# Reading a nanobody interface with RPABC3, side chain by side chain

The target is RPABC3 from asterid plants, a subunit shared by RNA polymerases I, II and III.

Target sequence: MAEFHFDEITKVIGIDDKRYEKVSRIEAQSEDEDVYLELDVHRQLYSMLQGEKYRMVISHTLNSDGSAVTGYISEGKQKSLADKFEYVMHGLLYKMSEDKEKQNDGSNTVKVVVYISFGGLQLMLKGDPLKMYKFRLDQRLFLLLRKI

Starting nanobody (VHH): EVQLVESGGRLVRTGGSLRLSCAASGYTSSFHVMGWFRQAPGKEREVVAAILWSVGNTWYADSVKGRFTISRDNAKNTVYLQMNSLKPEDTAVYYCARLFFVTPDIQKAPAYQYWGQGTQVTVSS

Predicted complex (target, then binder):
């Protein structure tokens, strides 16, 4: 079975088209609401609308089973994970942190926050540690999206 | 190995129309961006149009909006550029190019990994 860094169905809950001419800033959360994200996408090439659901996968490799191979696509001879998705970016995880949040019942939760830059397009991903444990500073990662 | 071959360039009169084709060969993923670029004598290569293969969404340079249309045929692994209302300033060698990952710089030639050989379009006055 493939092991991705992240694999969730996310729902678009907000869109900001006005900050940059070419970019939409997408707010989304997982169906169980334990993951929140803000993602820049190329607005003219990939149109995301509020209420729509997307499978988001983050992987260190484009092999379709998630196995470790360098991120270079073998020229025309190997089926790529990207074949199963509509939108693909490649970037660098450049920052990690933890948030400690006080809940209404007085308890604290810990969330892992990661930041990935795809040549200037940003992802901020905040989630439960059990979903975020594979992320490491300085990893090069693919982000893959498909509308559900 | 991916190869891109453009065809369809020729001499046309001002106001005329022309359709360019770019056939891709070799195994390719269903995800990529295809772009048309052009290079006039003495100028740098500039973007004309781009298409996200998976969903068919398109982008156009301002100088060609309303006159040029990029499209694709999945069955033939071919991207097209339909050029209408041609002007002398559209005279250039036209190239198709392929980019594996979306970047903010789809207008910039260095972002693209594979290039065709080019096809000459000449628009006479």
């Amino acid at each position: 079975m493939a092991e991705f860094h992240f694999d969730e169905i996310t729902k678009v809950i907000g869109i900001d088209d006005k900050r940059y001419e070419k970019v939409s800033r997408i707010e989304a959360q997982s169906e169980d609401e334990d993951v929140y994200l803000e993602l820049d996408v190329h607005r003219q090439l990939y149109s995301m609308l509020q209420g729509e659901k997307y499978r988001m996968v983050i992987s260190h490799t484009l092999n379709s089973d998630g196995s470790a191979v360098t991120g270079y696509i073998s020229e025309g001879k190997q089926k790529s994970l990207a074949d199963k998705f509509e939108y693909v970016m490649h970037g660098l995880l450049y920052k990690m942190s933890e948030d400690k949040e006080k809940q209404n019942d007085g308890s604290n939760t810990v969330k892992v926050v990661v930041y990935i830059s795809f040549g200037g397009l940003q992802l901020m991903l905040k989630g439960d540690p059990l979903k975020m444990y594979k992320f490491r500073l300085d990893q090069r990662l693919f982000l893959l999206l498909r509308k559900i | 190995e991916v190869q891109l071959v453009e065809s369809g360039g020729r001499l046309v009169r001002t106001g005329g129309s022309l359709r360019l084709s770019c056939a891709a060969s070799g195994y390719t993923s269903s995800f990529h961006v295809m772009g048309w670029f052009r290079q006039a004598p003495g100028k740098e290569r500039e973007v004309v149009a781009a298409i996200l293969w998976s969903v068919g969404n398109t982008w156009y340079a301002d100088s060609v909006k309303g006159r040029f249309t990029i499209s694709r045929d999945n069955a033939k692994n071919t991207v097209y550029l339909q050029m209408n209302s041609l002007k002398p300033e559209d005279t250039a060698v036209y190239y198709c190019a392929r980019l594996f990952f979306v970047t903010p710089d789809i207008q910039k030639a260095p972002a693209y990994q594979y290039w065709g050989q080019g096809t000459q379009v000449t628009v006479s006055s």

The starting design sits on the target with all three binding loops. In CDR1, Tyr27 and Ser30 hydrogen-bond to target Asp83. In CDR2, Ser54 and Asn57 bond to the backbones of target Glu86 and Leu45, respectively. In CDR3, Phe101 lies against a largely nonpolar patch, while Val102 pairs its backbone with that of target Val88.

However plausible they look, all structures and binding effects here are predictions, with no measurement behind them. Residues are numbered sequentially along each chain, without an antibody numbering scheme. Each round is compared with the reference, the best design up to that point.

## Round 1: position 31

With alanine in place of Phe31 in CDR1, the design is superior by the score and becomes the reference.

The phenyl ring touches target Ala82, Glu86, Tyr87 and Val88, whereas alanine reaches only Glu86 and Val88. Nearby, binder Tyr27 settles against target Asp83, and binder Ser30 trades its backbone hydrogen bond to Asp83 for a bond to the target's Phe85 backbone. Less bulk may let the loop seat more comfortably.

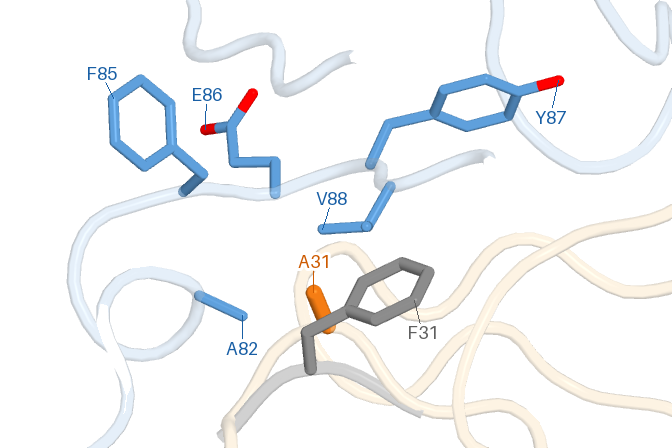
Alanine (orange) in place of Phe31 (gray), with target Ala82 and Phe85 through Val88 (blue). Here and below, any dashes link polar atoms that lie close in one sampled model; the discussion ignores those that don't recur across predictions.

## Round 2: position 100

Leucine in place of Phe100 in CDR3 is superior by the score and is carried forward.

Contact shifts from target Ile73 to Tyr72, and the neighboring binder Phe101 gains target Met89. Leucine is still hydrophobic but lacks the broad, rigid ring, which may suit the available space better.

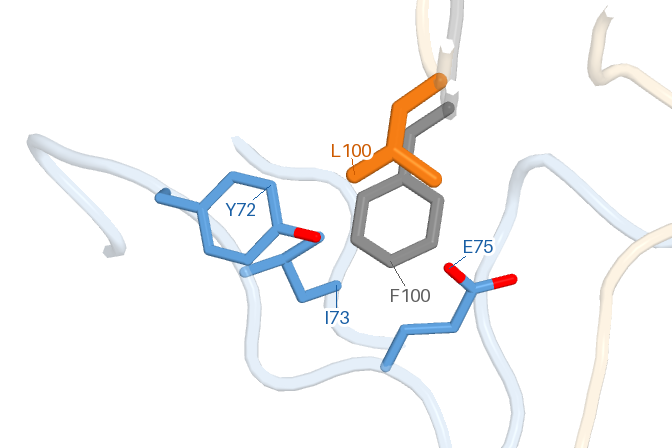
Leucine in place of Phe100, beside target Tyr72, Ile73 and Glu75.

## Round 3: positions 54 and 101

Tyrosine in place of both Ser54 in CDR2 and Phe101 in CDR3 gives a far inferior score.

Tyr54 still rests on target Glu86 but lacks serine's hydrogen bond to its backbone. Tyr101 keeps target Val88, His90 and Phe142 while losing Leu62 and Met89. The missing bond or a hydroxyl in nonpolar surroundings could be costly, and the pair cannot separate these effects.

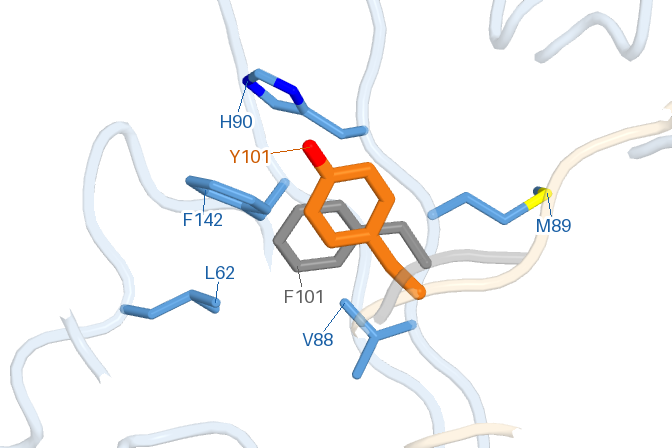
Tyrosine in place of Phe101, with target Leu62, Val88, Met89, His90 and Phe142.

## Round 4: positions 52 and 102

This variant has proline in place of Leu52 in CDR2 and alanine in place of Val102 in CDR3. By the score, it is far inferior.

In the reference, Leu52 covers target Leu45 and Tyr46, and Val102 meets target His42 and Tyr87. The variant cannot be placed reliably, so its contacts are unknown. Proline may distort the backbone, and alanine offers less surface to bury.

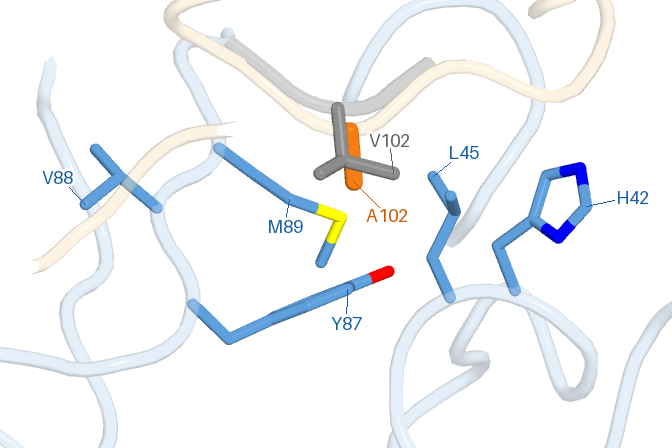
Alanine in place of Val102, with target His42, Tyr87 and Val88.

## Round 5: position 102

Tryptophan in place of Val102 scores as far inferior to the reference.

The backbone bond to target Val88 survives, and the indole extends beyond target His42 and Tyr87 to Leu45, Met89 and Leu121. However, binder Val55 loses target Tyr46, and binder Phe101 loses Met89. The large ring probably crowds the site: touching more residues need not mean fitting better.

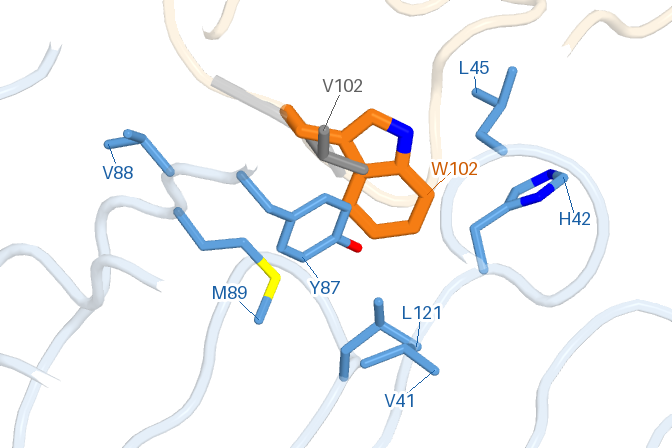
Tryptophan in place of Val102, among target His42, Leu45, Tyr87, Met89 and Leu121.

## Round 6: position 101

Alanine in place of Phe101 leaves the score essentially unchanged, and the reference stands.

The methyl group retains target Val88 and Met89 but cannot reach Leu62, His90 or Phe142. Binder Val55 also parts from target Tyr46. Despite its broad footprint, the ring appears dispensable, which the contacts alone do not explain.

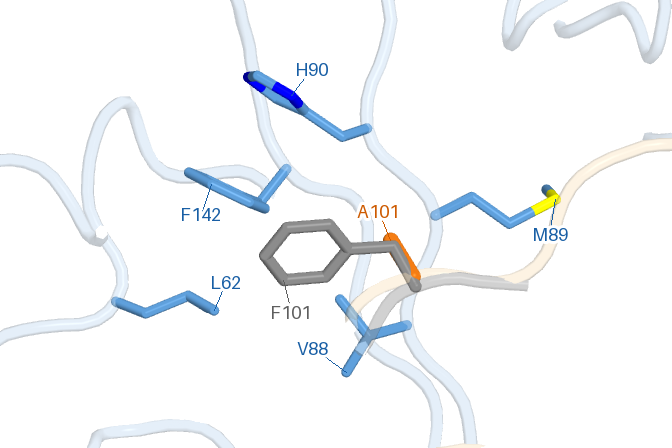
Alanine in place of Phe101, with target Leu62, Val88, Met89, His90 and Phe142.

## Round 7: position 98

With lysine in place of Arg98 in CDR3, the score is about level, so arginine stays.

Neither side chain makes lasting contact with the target. Both are positively charged, so the interface presumably feels little difference.

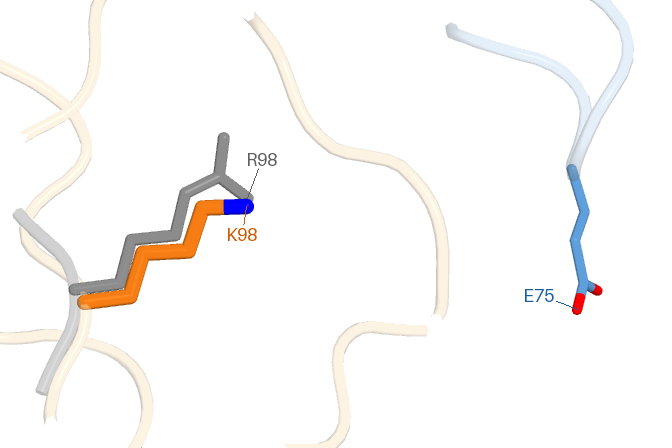
Lysine in place of Arg98, with target Glu75.

## Round 8: positions 106 and 113

Glycine in place of Ile106 and alanine in place of Gln113, both in CDR3, score on a par with the reference and are not kept.

Position 106 gives up target His42 and Leu45, and position 113 gives up target Tyr72. Binder Val55 and Phe101 lose target Tyr46 and Leu62, respectively. Meanwhile, binder Trp59 picks up His42 and Leu45, possibly compensating by covering the surface that isoleucine vacates.

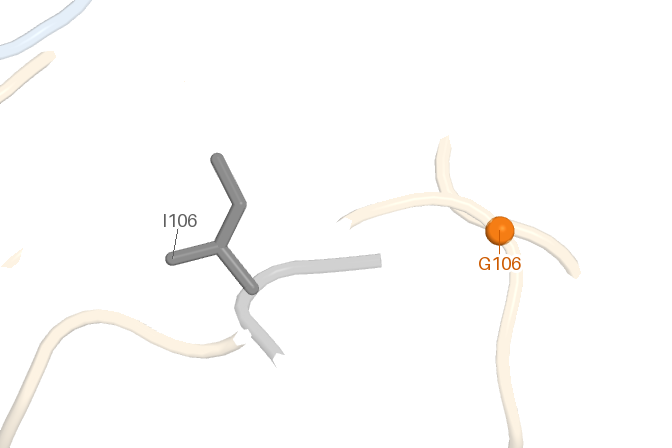
Glycine in place of Ile106, with the old binder overlaid on the new pose and no target residue near enough to draw.

## Round 9: position 102

Methionine in place of Val102 makes no clear difference to the score, and valine remains.

Methionine preserves the contacts with target His42 and Tyr87 and the backbone bond to Val88. It adds target Leu45, while binder Val55 loses target Tyr46. A slender, flexible chain seems to find room where tryptophan does not.

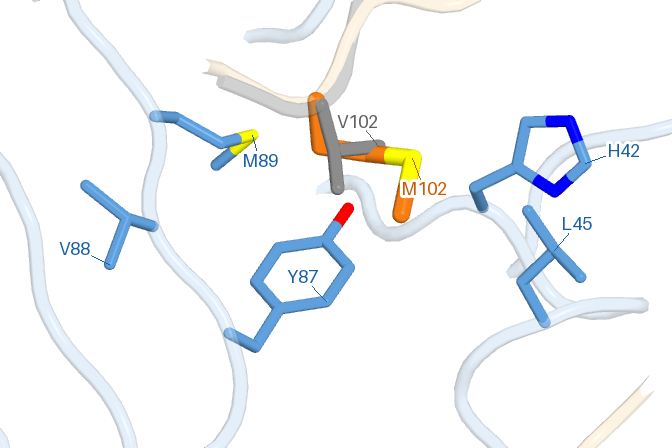
Methionine in place of Val102, beside target His42, Leu45, Tyr87 and Val88.

## Round 10: positions 57 and 102

Combining aspartate in place of Asn57 in CDR2 with leucine in place of Val102 is far inferior by the score.

No dependable pose emerges. In the reference, Asn57 bonds to the backbone of target Leu45; if its amide is the donor, aspartate cannot take over. Since position 102 accepts methionine, suspicion leans toward aspartate, though branched leucine is untested alone.

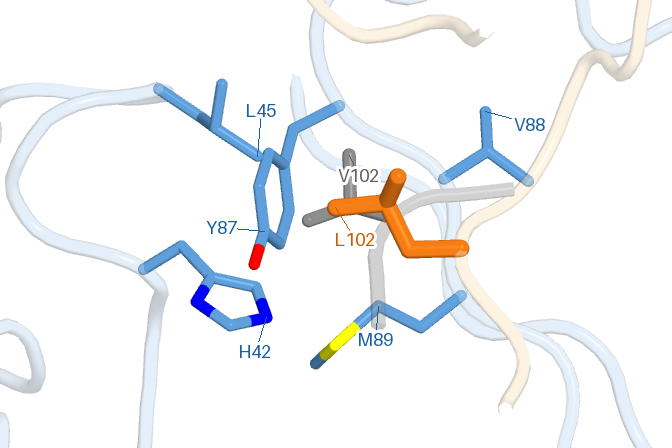
Leucine in place of Val102, with target His42, Leu45, Tyr87 and Val88.

## Round 11: positions 104 and 106

Serine in place of Pro104 and asparagine in place of Ile106, both in CDR3, roughly tie with the reference, which is retained.

Proline lies against target Gly119 and Leu121; serine bonds to the Gly119 backbone and touches Gly120 and Leu121. Asn106 loses target Leu45 but hydrogen-bonds to His42, and binder Gln107 gains a bond to target Gln44. These new bonds may only repay the cost of stripping water from polar groups.

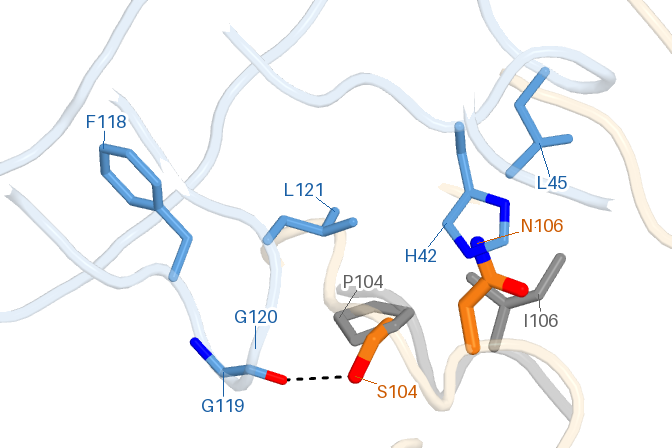
Serine in place of Pro104 and asparagine in place of Ile106, with target His42, Leu45 and Phe118 through Leu121.

## Round 12: positions 30 and 107

Methionine in place of Ser30 in CDR1, with aspartate in place of Gln107 in CDR3, is superior by the score. Both enter the reference.

Like the serine before it, Met30 only grazes the target around Asp83 and Phe85. Asp107 turns a hydrogen bond with target Lys22 into a salt bridge. That charge pairing is a plausible, though not isolated, source of the gain, which comes even as binder Ala31 loses target Glu86 and binder Leu52 and Val55 lose target Tyr46.

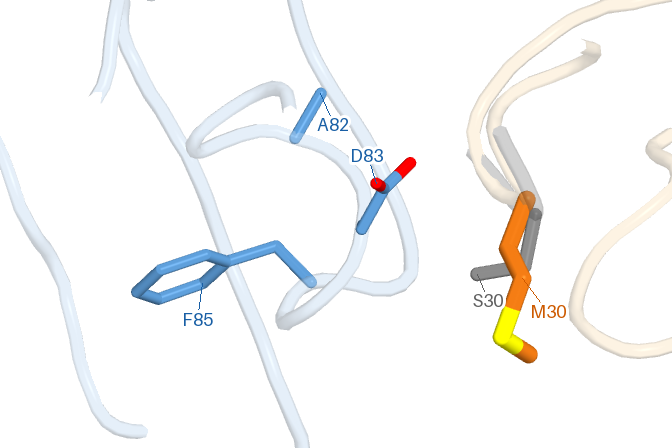
Methionine in place of Ser30, near target Ala82, Asp83 and Phe85.

## Round 13: positions 57 and 101

With aspartate in place of Asn57 and asparagine in place of Phe101, the score is far inferior.

The pose is too uncertain to read. The pair puts at risk both the bond to target Leu45 and the nonpolar packing around target Val88. Asp57 is common to this variant and that of round 10, and alanine is tolerated at 101, so aspartate is again the suspect, although polar Asn101 may contribute.

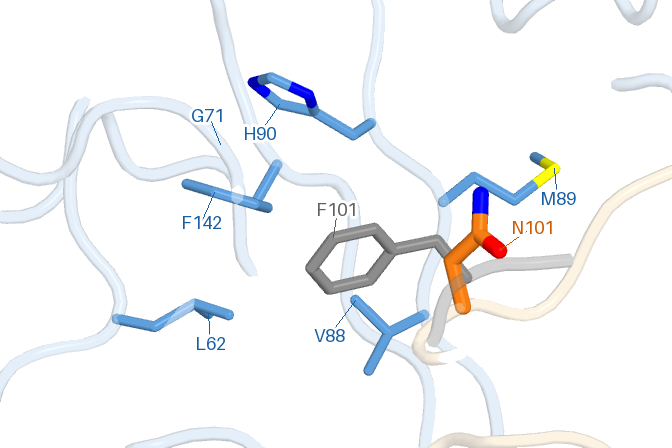
Asparagine in place of Phe101, overlaid on the earlier design's pose, with target Leu62, Val88, His90 and Phe142.

## Round 14: positions 30 and 104

Asparagine in place of Met30 and leucine in place of Pro104 yield a superior score and a new reference.

Where methionine merely brushes the surface, Asn30 rests on target Asp83, bonds to it through its own backbone, and also bonds to the target's Phe85 backbone. Leu104 keeps target Leu121, adds Gly120 and pairs backbones with Gly119, perhaps using the amide hydrogen that proline lacks. Binder Ala31 regains target Glu86, while binder Val102 loses target His42. Either substitution, or both, could account for the gain.

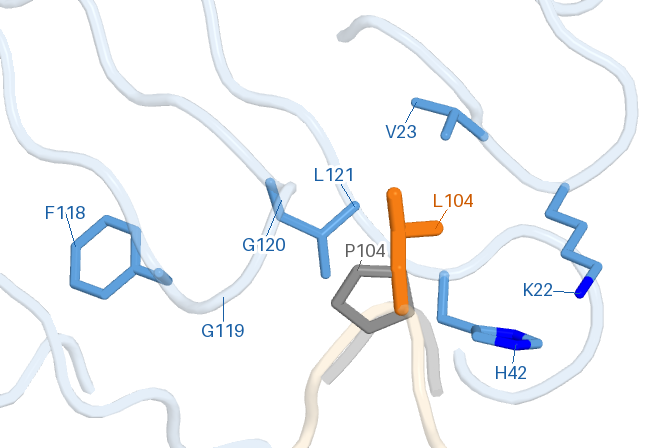
Leucine in place of Pro104, with target Lys22, His42 and Phe118 through Leu121.

## Round 15: positions 27 and 57

A design with asparagine in place of Tyr27 in CDR1 and isoleucine in place of Asn57 is far inferior by the score.

The shorter Asn27 loses the hydrogen bond to target Asp83 and only skims Ile73 and Glu75. Ile57 still touches target Leu45, but its hydrocarbon side chain cannot bond to the backbone. Both losses may matter.

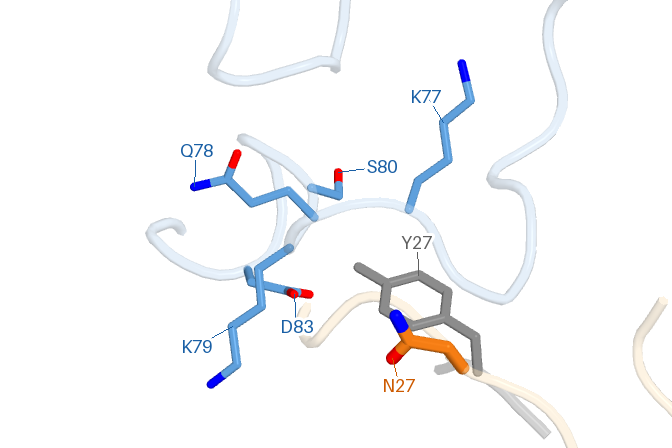
Asparagine in place of Tyr27, with target Lys77 through Ser80 and Asp83.

## Round 16: position 57

On its own, tyrosine in place of Asn57 produces a far inferior score.

The ring spreads over target Leu45, Tyr46 and Ser47, and binder Val33 gains Leu45, but the hydrogen bond to the Leu45 backbone disappears. This single substitution is the clearest evidence that the site prefers a small, well-placed amide to extra packing.

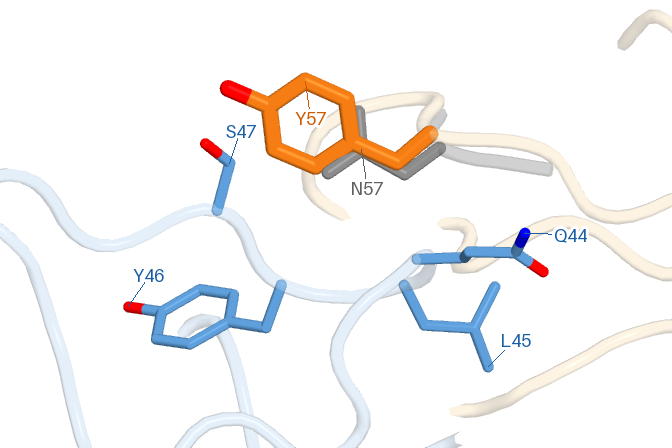
Tyrosine in place of Asn57, along target Gln44 through Ser47.

## Round 17: positions 52 and 59

Isoleucine in place of Leu52 and asparagine in place of Trp59, both in CDR2, are together inferior by the score.

Position 52 keeps its contact with target Leu45, while position 59 exchanges packing against target Gln44 for a hydrogen bond. That bond may be a poor trade for the indole's broad surface, or isoleucine's branching may fit less well.

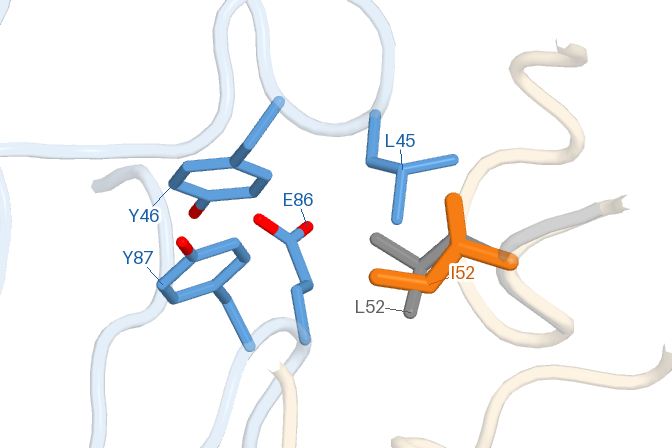
Isoleucine in place of Leu52, with target Leu45, Tyr46, Glu86 and Tyr87.

## Round 18: position 55

Tyrosine in place of Val55 in CDR2 proves far inferior by the score.

It keeps target Glu86 and adds Tyr46, but binder Asn30 loses its bond to the target's Phe85 backbone. Extra bulk in CDR2 may therefore disturb the seating of CDR1.

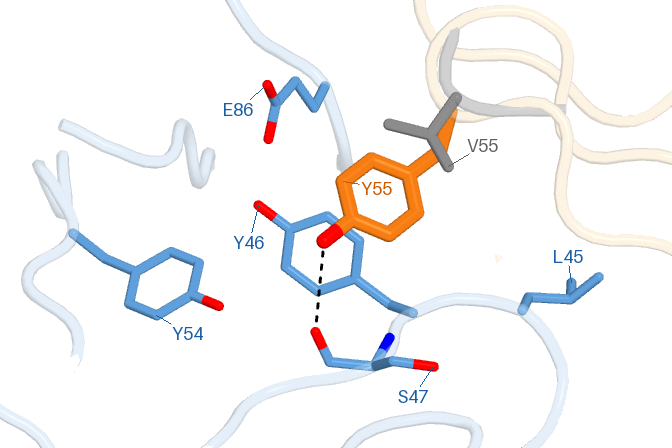
Tyrosine in place of Val55, near target Leu45, Tyr46 and Glu86.

## The resulting design and what the target favors

The best design overall is the reference from round 14, far superior to the start by the score. It differs by carrying Asn30, Ala31, Leu100, Leu104 and Asp107.

Final sequence: EVQLVESGGRLVRTGGSLRLSCAASGYTSNAHVMGWFRQAPGKEREVVAAILWSVGNTWYADSVKGRFTISRDNAKNTVYLQMNSLKPEDTAVYYCARLLFVTLDIDKAPAYQYWGQGTQVTVSS

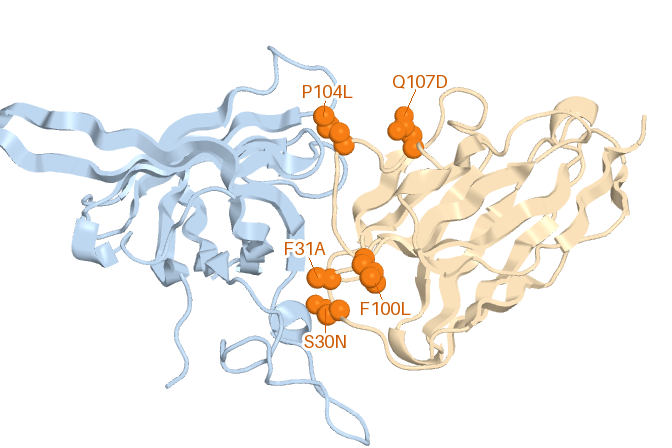
The whole final complex, with the target pale blue, the binder pale orange and the side chains that differ from the start as orange spheres.

The predictions favor a binder that hydrogen-bonds to the target's exposed backbone: binder Asn57 to Leu45, Ser54 to Glu86, Asn30 to Phe85, Val102 to Val88 and Leu104 to Gly119. Asparagine at 57 has the strongest support, since every variant lacking it is far inferior. Asn30, Ser54 and Leu104 are supported only by paired substitutions, as are Tyr27 at target Asp83, Trp59 at target Gln44 and an acidic residue at 107 facing target Lys22.

Around these bonds, the predictions favor modest nonpolar side chains on the binder: alanine at 31, leucine at 52 and 100, valine at 55, and valine or methionine at 102. Positions 101 and 106 touch the target but can accept smaller residues. The substitutions to avoid are large aromatic rings at 55, 57 and 102, and probably aspartate at 57 and proline at 52. On this surface, predicted binding appears to depend more on an uncrowded fit that preserves the hydrogen bonds than on added contact.